Design review of a nanobody against a Lactobacillales ribonucleotide reductase stimulatory protein

The target is the ribonucleotide reductase stimulatory protein from Lactobacillales, and the site is a patch of loops and helices addressed by a 116-residue nanobody. All structures and outcomes described here are computed predictions that have not been checked by measurement.

Target sequence: MKVVYFTVTGQTRRFVKKLAVSDPYEIDGIDPEHEVNEPFVLIVPSYSDPAITEPVDEFLSYGTNSKNLKGIVGNGNRNFAELFIITAKELAHKYQKPIIYAFEFNGTPRDVENFRKAVKKLES

Starting nanobody: QLQLVESGGGLVQAGGSMRLSCAASGSISGYIMGWHRQAPGKQRELVAAIKNGFTYYDDSVKGRFTISRDNTKNTVYLQMNSLKVEDTAVYYCARAGPFYNGPEYWGQGTQVTVSS

A model of the two together, with the target as the first chain:
Amino acid sequence: MKVVYFTVTGQTRRFVKKLAVSDPYEIDGIDPEHEVNEPFVLIVPSYSDPAITEPVDEFLSYGTNSKNLKGIVGNGNRNFAELFIITAKELAHKYQKPIIYAFEFNGTPRDVENFRKAVKKLES
Amino acid sequence: QLQLVESGGGLVQAGGSMRLSCAASGSISGYIMGWHRQAPGKQRELVAAIKNGFTYYDDSVKGRFTISRDNTKNTVYLQMNSLKVEDTAVYYCARAGPFYNGPEYWGQGTQVTVSS
């Protein structure tokens, strides 16, 4: 399963490095219009200001990306309880795709294992 | 900078209802807004939060409290029904900062007292 992710502070990138997946794609905040021509999961950090994660929406609306999106993984910090993955929730609603996992900051070894389980369920 | 002003608190009998309002001096559209409360001798705790159509409620208030917003008035509401003595607290409105997903702007609070 292809991994696509966005990061502002590098926390999401640190989690993706722990996954040890081949050829992950980082959404470019300046030039997000890039087509991923295979099924993928999206890992997205959450922020209150929608302008911070606008490149993710631009990426997903570009070309065939929304059709190839199979699941969304959210990360953030739990300052507003379950809304800590609010960006993932908003994208899941807009594109009608499932949230398959959630973690804090750059994730733990347990988060890596649970991510892999969630992706396997999605592929089955 | 951004100012938040709570109103609508007061004394209410157990089982009663009360509506809190939080008026913002600027736009709240797109931001996480929250209601927190602090009972005497306790830590401030998150009661409810909202962003657009997504809401959160603490288990102690779920089914009794409703958070809502009116972006055209820059106002957030907390409708409190079936009030209990345990709901007695100072209630604070909060807005998240743009880059920090925690509360960054706070109101001065409004007292809610539930009598038996």

Numbering is sequential along each chain and follows no antibody scheme. The site takes in three stretches of the target: Y47 to I52, N77 to L83, and a helical face carrying I86, K89, E90 and H93.

In the starting model, the binder's CDR2 meets the helical face through K51, N52 and F54, while its Y56 lies against target A81, E82 and L83. Binder I32, L46, A96 and P103 gather around target F80. Binder Y31 in CDR1 and P98, F99 and N101 in CDR3 cover the first stretch. Each mutant is compared with the parent sequence, meaning the best design up to that point.

If K51N is engineered into this binder, the target is predicted to find it a far looser partner. In the parent sequence, this CDR2 lysine rests against target I86 and forms a salt bridge with target E90. The mutant cannot be placed reliably on the target. Asparagine is shorter and uncharged, so it probably gives up both the ion pair and the packing.

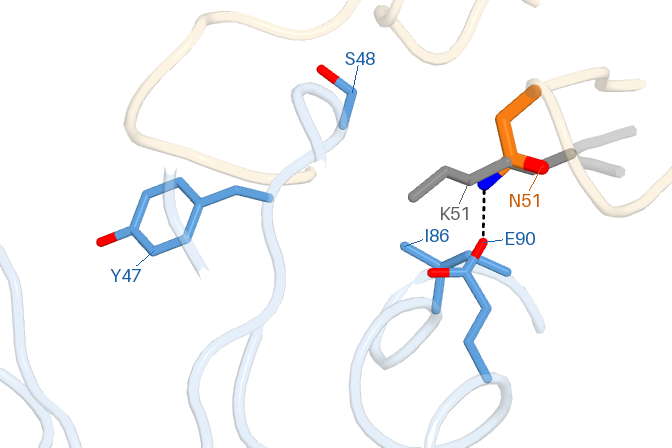
K51N beside target Y47, S48, I86 and E90, with the old side chain in gray, the new one in orange and target residues in blue. These views use one predicted model apiece and draw its polar contacts as dashes; the text counts only contacts that most of the models share.

The binder bearing F54L, Y56R and A96R is expected to stick far less well than the parent sequence. Before the change, binder F54 lies along the helical face, Y56 covers target A81 to L83, and A96 in CDR3 meets target F80. No dependable binding mode emerges afterward. Two aromatic rings are removed and two long cations added together, so this mutant cannot show which change is responsible.

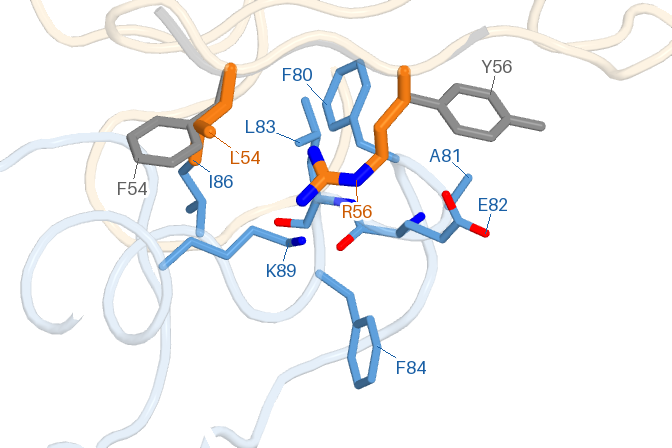
Y56R and F54L laid onto the earlier design's pose, near target F80, E82, L83, I86 and K89.

With F54E applied, predicted binding is greatly reduced. The binder's phenylalanine spans target I86, K89, E90 and H93, whereas the glutamate mutant has no well-defined position. The likely cost is the loss of a broad nonpolar surface, perhaps compounded by a negative charge close to target E90.

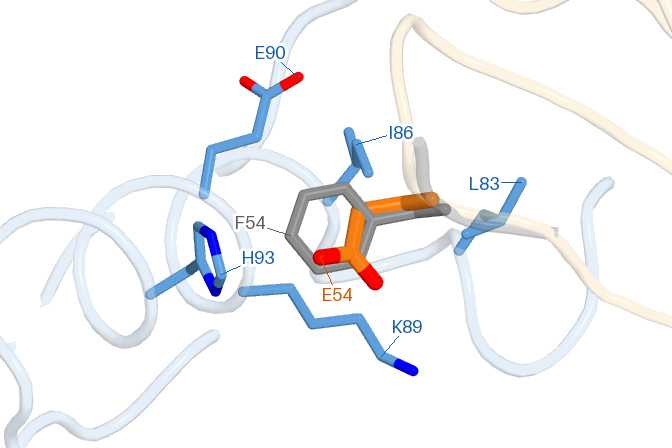
F54E with target L83, I86, K89, E90 and H93.

The K51F mutant is predicted to bind much less avidly than the parent sequence. Phenylalanine could in principle replace the lysine's packing against target I86, but it cannot form the salt bridge to target E90, and the model settles on no clear complex. Since a small polar residue and a large nonpolar one both fare badly, the lysine's charge and flexible reach appear to matter.

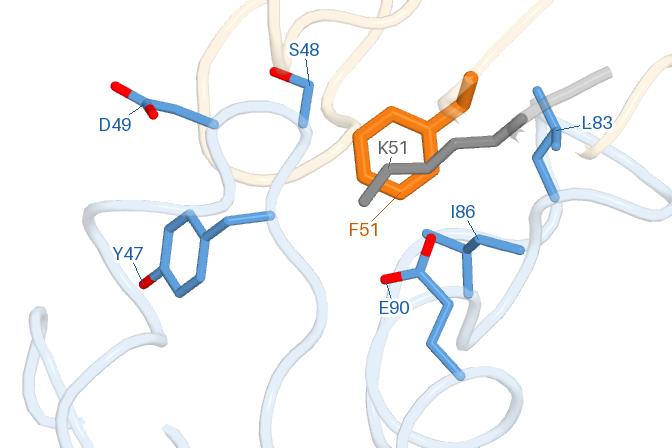
K51F among target Y47, S48, D49, L83, I86 and E90.

In this binder, Y56R alone sharply reduces computed binding. The tyrosine lies over target A81, E82 and L83, and the arginine mutant yields no trustworthy geometry. Arginine might seem a natural partner for target E82, and the contacts do not explain why it does so poorly. This substitution could by itself account for the loss in the earlier triple mutant, though that does not clear the other two.

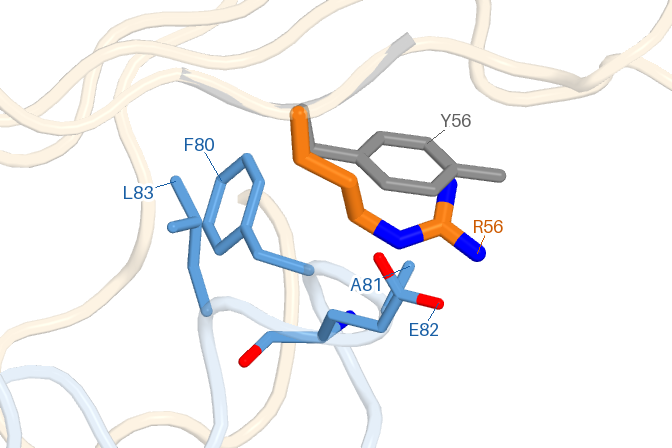
Y56R laid onto the earlier design's pose, beside target F80, A81, E82 and L83.

The combination of A49I, P98K and Y100F is flagged as probably looser than the parent sequence in the model. Binder A49 in CDR2 originally grazes target F80 and L83, while in CDR3, P98 meets target D49 and Y100 hydrogen bonds to target N79. The mutant's placement is uncertain. Added bulk, a less rigid loop and a missing hydroxyl are all possible causes, and they cannot be separated here.

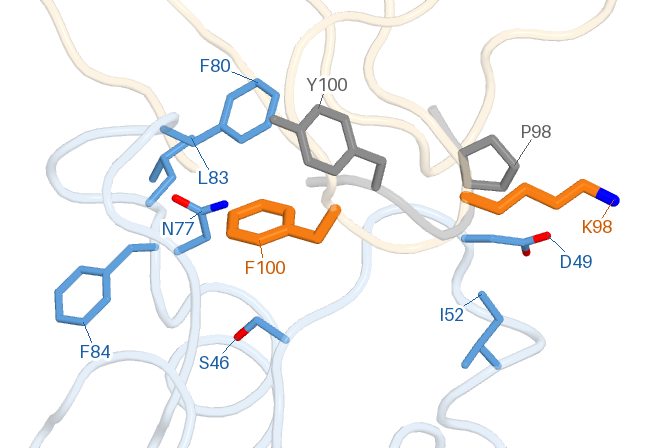
Y100F and P98K near target D49, I52, N77 and F80.

If F99Y is introduced, the target is expected to find the binder an essentially unchanged partner. The CDR3 ring keeps its contact with target I52 and, as tyrosine, also reaches target Y47. The extra contact brings no evident advantage, so F99 stays.

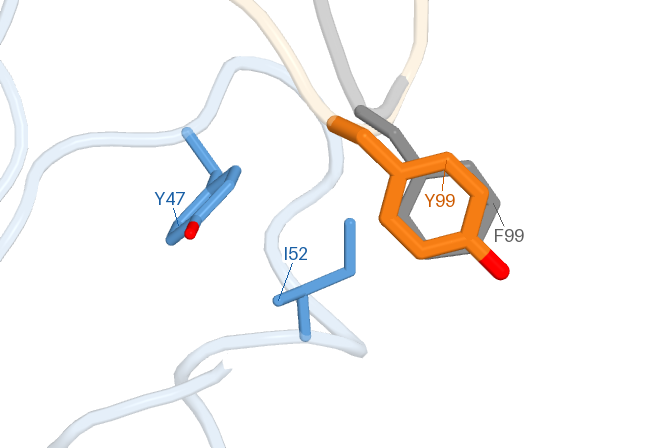
F99Y with target Y47 and I52.

The binder bearing G53I is predicted to stick better than the parent sequence. Glycine at this CDR2 position makes no lasting contact, whereas isoleucine rests against target H93. Elsewhere, binder I32 gains target I86, binder Y31 loses target D49, and the hydrogen bond from binder Y100 to target N79 disappears. Added nonpolar coverage of the helical face plausibly outweighs those losses. G53I is carried forward.

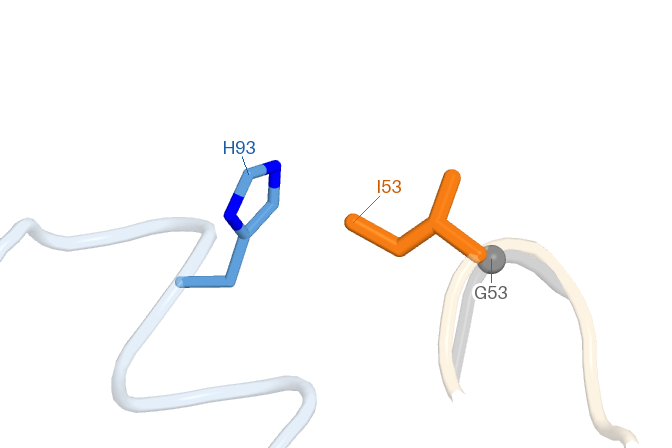
G53I beside target H93.

With I32F applied, modelled binding drops steeply. This CDR1 isoleucine sits against a hydrophobic cluster of target F80, L83 and I86, and the mutant finds no convincing fit. Phenylalanine is also hydrophobic, which suggests that the trouble is the size and shape of its rigid ring.

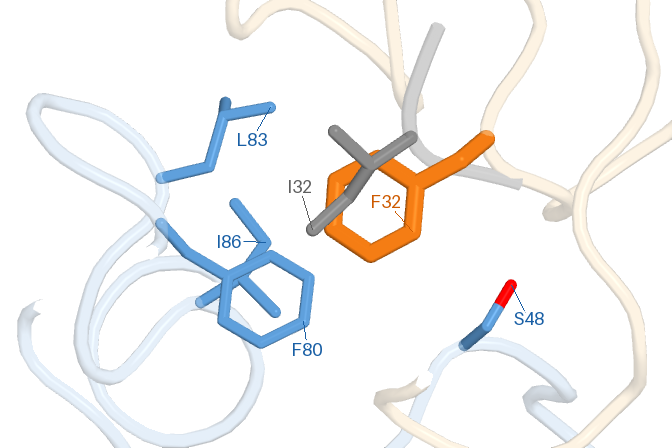
I32F among target S48, F80, L83 and I86.

The Y31V mutant is expected to bind less avidly than the parent sequence. The CDR1 tyrosine leans on target S48, which valine only brushes. A short, branched side chain is probably a poor replacement for an aromatic ring against this loop.

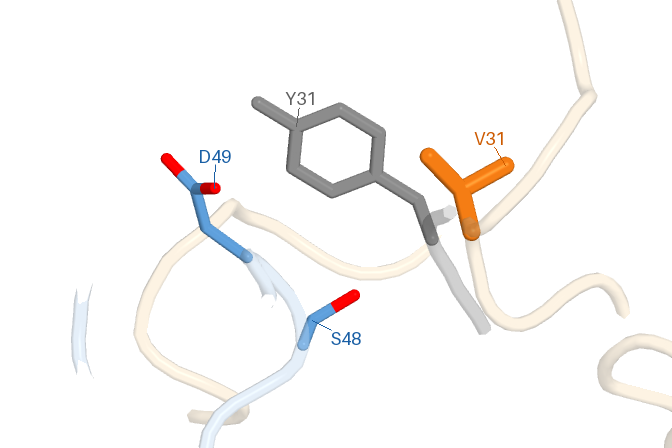
Y31V next to target S48 and D49.

In this binder, A49Y, A96N and G102Y together greatly reduce predicted binding. Both binder alanines contact target F80 in the parent sequence, and G102 in CDR3 skims target N79 and F80. The mutant has no reliable bound structure. All three substitutions enlarge small residues around the same target ring, so crowding is a reasonable inference, although none can be singled out.

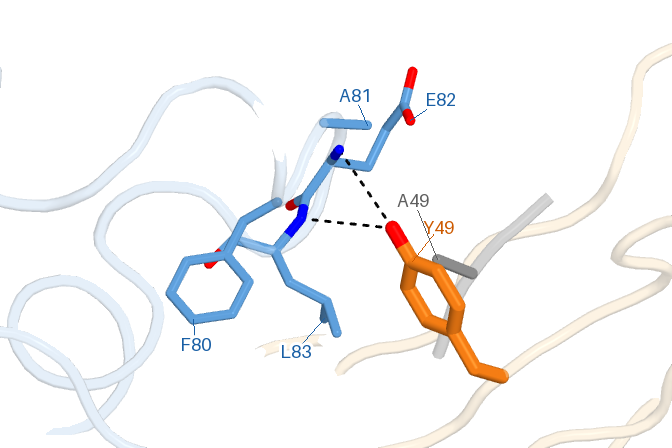
A49Y with target F80, A81, E82 and L83.

G30Y is flagged as probably tighter than the parent sequence in the model. The CDR1 glycine makes only glancing contact with target S48 and P50, while tyrosine settles against P50. Aromatic rings often stack favorably on proline, which may explain a gain that comes despite the loss of the hydrogen bond from binder N52 to target E90. G30Y joins G53I in the parent sequence.

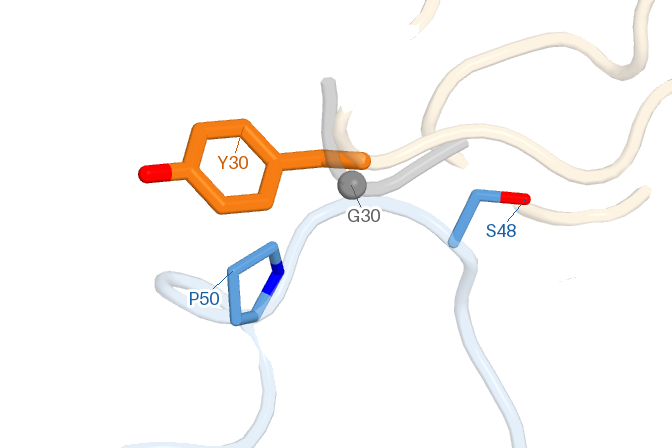
G30Y beside target S48 and P50.

If Y30M, G34Y and G102Y are engineered in, the target is predicted to find the binder a far looser partner. Methionine keeps the contact with target P50, and tyrosine at CDR1 position 34 touches target F80 as lightly as glycine does. Binder Y102 now presses on target F80, while binder A96 loses its contact with that ring. The new bulk may disturb the fit around F80, but the individual effects are unresolved.

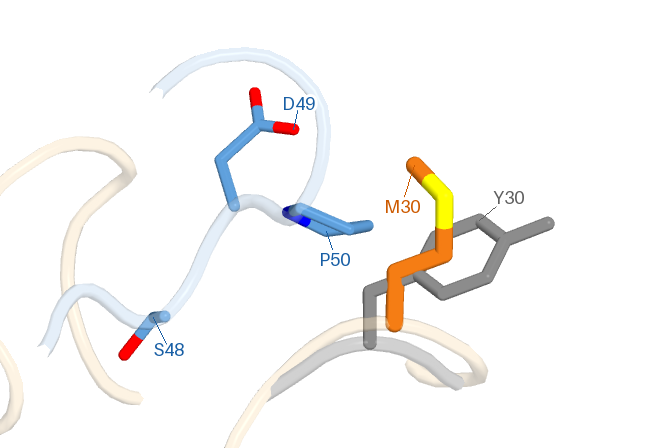
Y30M with target S48, D49 and P50.

The binder bearing I50G, Y56S and Y100N is expected to stick better than the parent sequence. Binder position 50 in CDR2 remains at the fringe of target L83. Binder S56 keeps target E82 but gives up A81 and L83, and binder N100 retains faint contact with target Y47 and S48 while losing N77. A hydrogen bond from binder K51 to the backbone of target S48 also goes.

These thinner contacts do not explain the gain, and no single substitution can take the credit. The result does suggest that position 56 can do without a ring in this setting, so the earlier loss there may be specific to arginine. All three substitutions are carried forward.

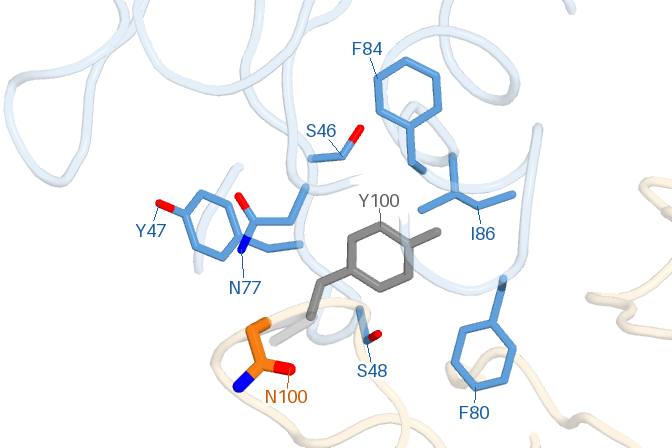
Y100N near target Y47, S48, N77 and F80.

With G34K applied, computed binding is severely reduced. The binder's glycine lies just within reach of target F80, and the lysine mutant cannot be positioned with any certainty. Together with the mutant containing G34Y, this suggests that the position tolerates bulk poorly, whether because of the interface or the nanobody's own fold.

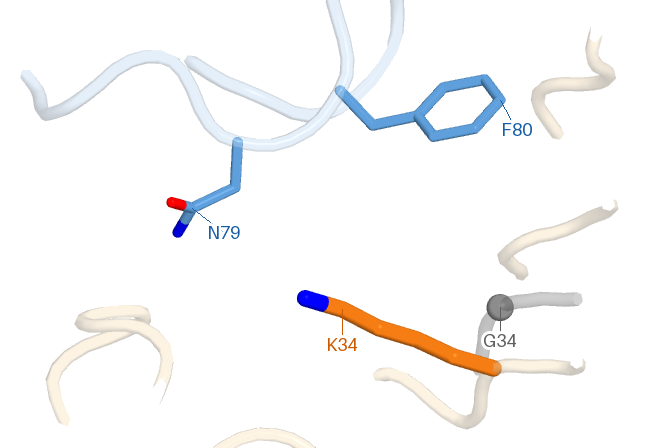
G34K beside target N79 and F80.

The Y31F mutant is predicted to bind about as well as the parent sequence. Contact with target S48 becomes slight, as it does with valine, so that contact alone cannot explain the difference between the two. The ring seems to matter more than its hydroxyl. Y31 is retained.

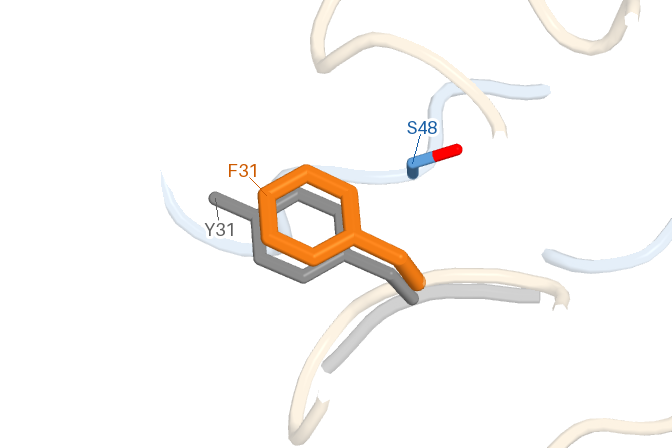
Y31F next to target S48.

In this binder, Y30H does not appreciably alter predicted binding. Histidine lies against target P50 as tyrosine does, consistent with either flat ring suiting the proline. Y30 is retained.

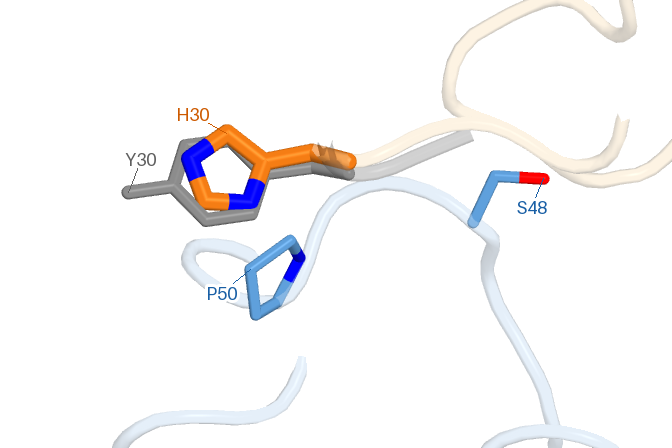
Y30H with target S48 and P50.

The best design overall carries G30Y, I50G, G53I, Y56S and Y100N. It is predicted to bind far better than the starting nanobody, and its interface is modelled with confidence.

Final nanobody: QLQLVESGGGLVQAGGSMRLSCAASGSISYYIMGWHRQAPGKQRELVAAGKNIFTSYDDSVKGRFTISRDNTKNTVYLQMNSLKVEDTAVYYCARAGPFNNGPEYWGQGTQVTVSS

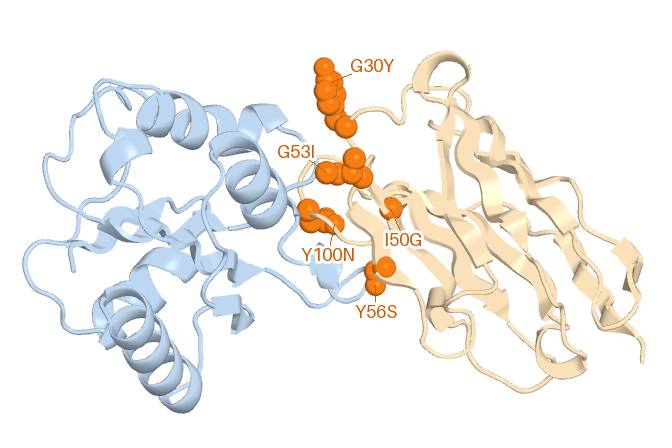
The whole final complex, with the target in pale blue, the binder in pale orange and the side chains that differ from the start as orange spheres.

On the target's helical face, the predictions favor a long, positive side chain at binder position 51, where lysine pairs with target E90, along with the aromatic F54 and a nonpolar I53 against target H93. Along the stretch from target Y47 to I52, they favor rings: tyrosine or histidine at binder position 30, and tyrosine or phenylalanine at 31 and 99. In the final model, the backbones of binder G97 and P98 also hydrogen bond to target S48 and D49, respectively.

Around target F80, the predictions favor a close nonpolar fit from binder I32, L46, A49, A96 and P103, with glycines at 34 and 102, although L46 and P103 are never varied. The smaller binder residues G50, S56 and N100 are supported only as a set. The changes to avoid are removing the charge at binder position 51, or placing an acid at 54, arginine at 56, valine at 31, phenylalanine at 32 or lysine at 34. Added bulk at binder positions 49, 96 and 102 also looks unfavorable, though that evidence comes only from combined substitutions.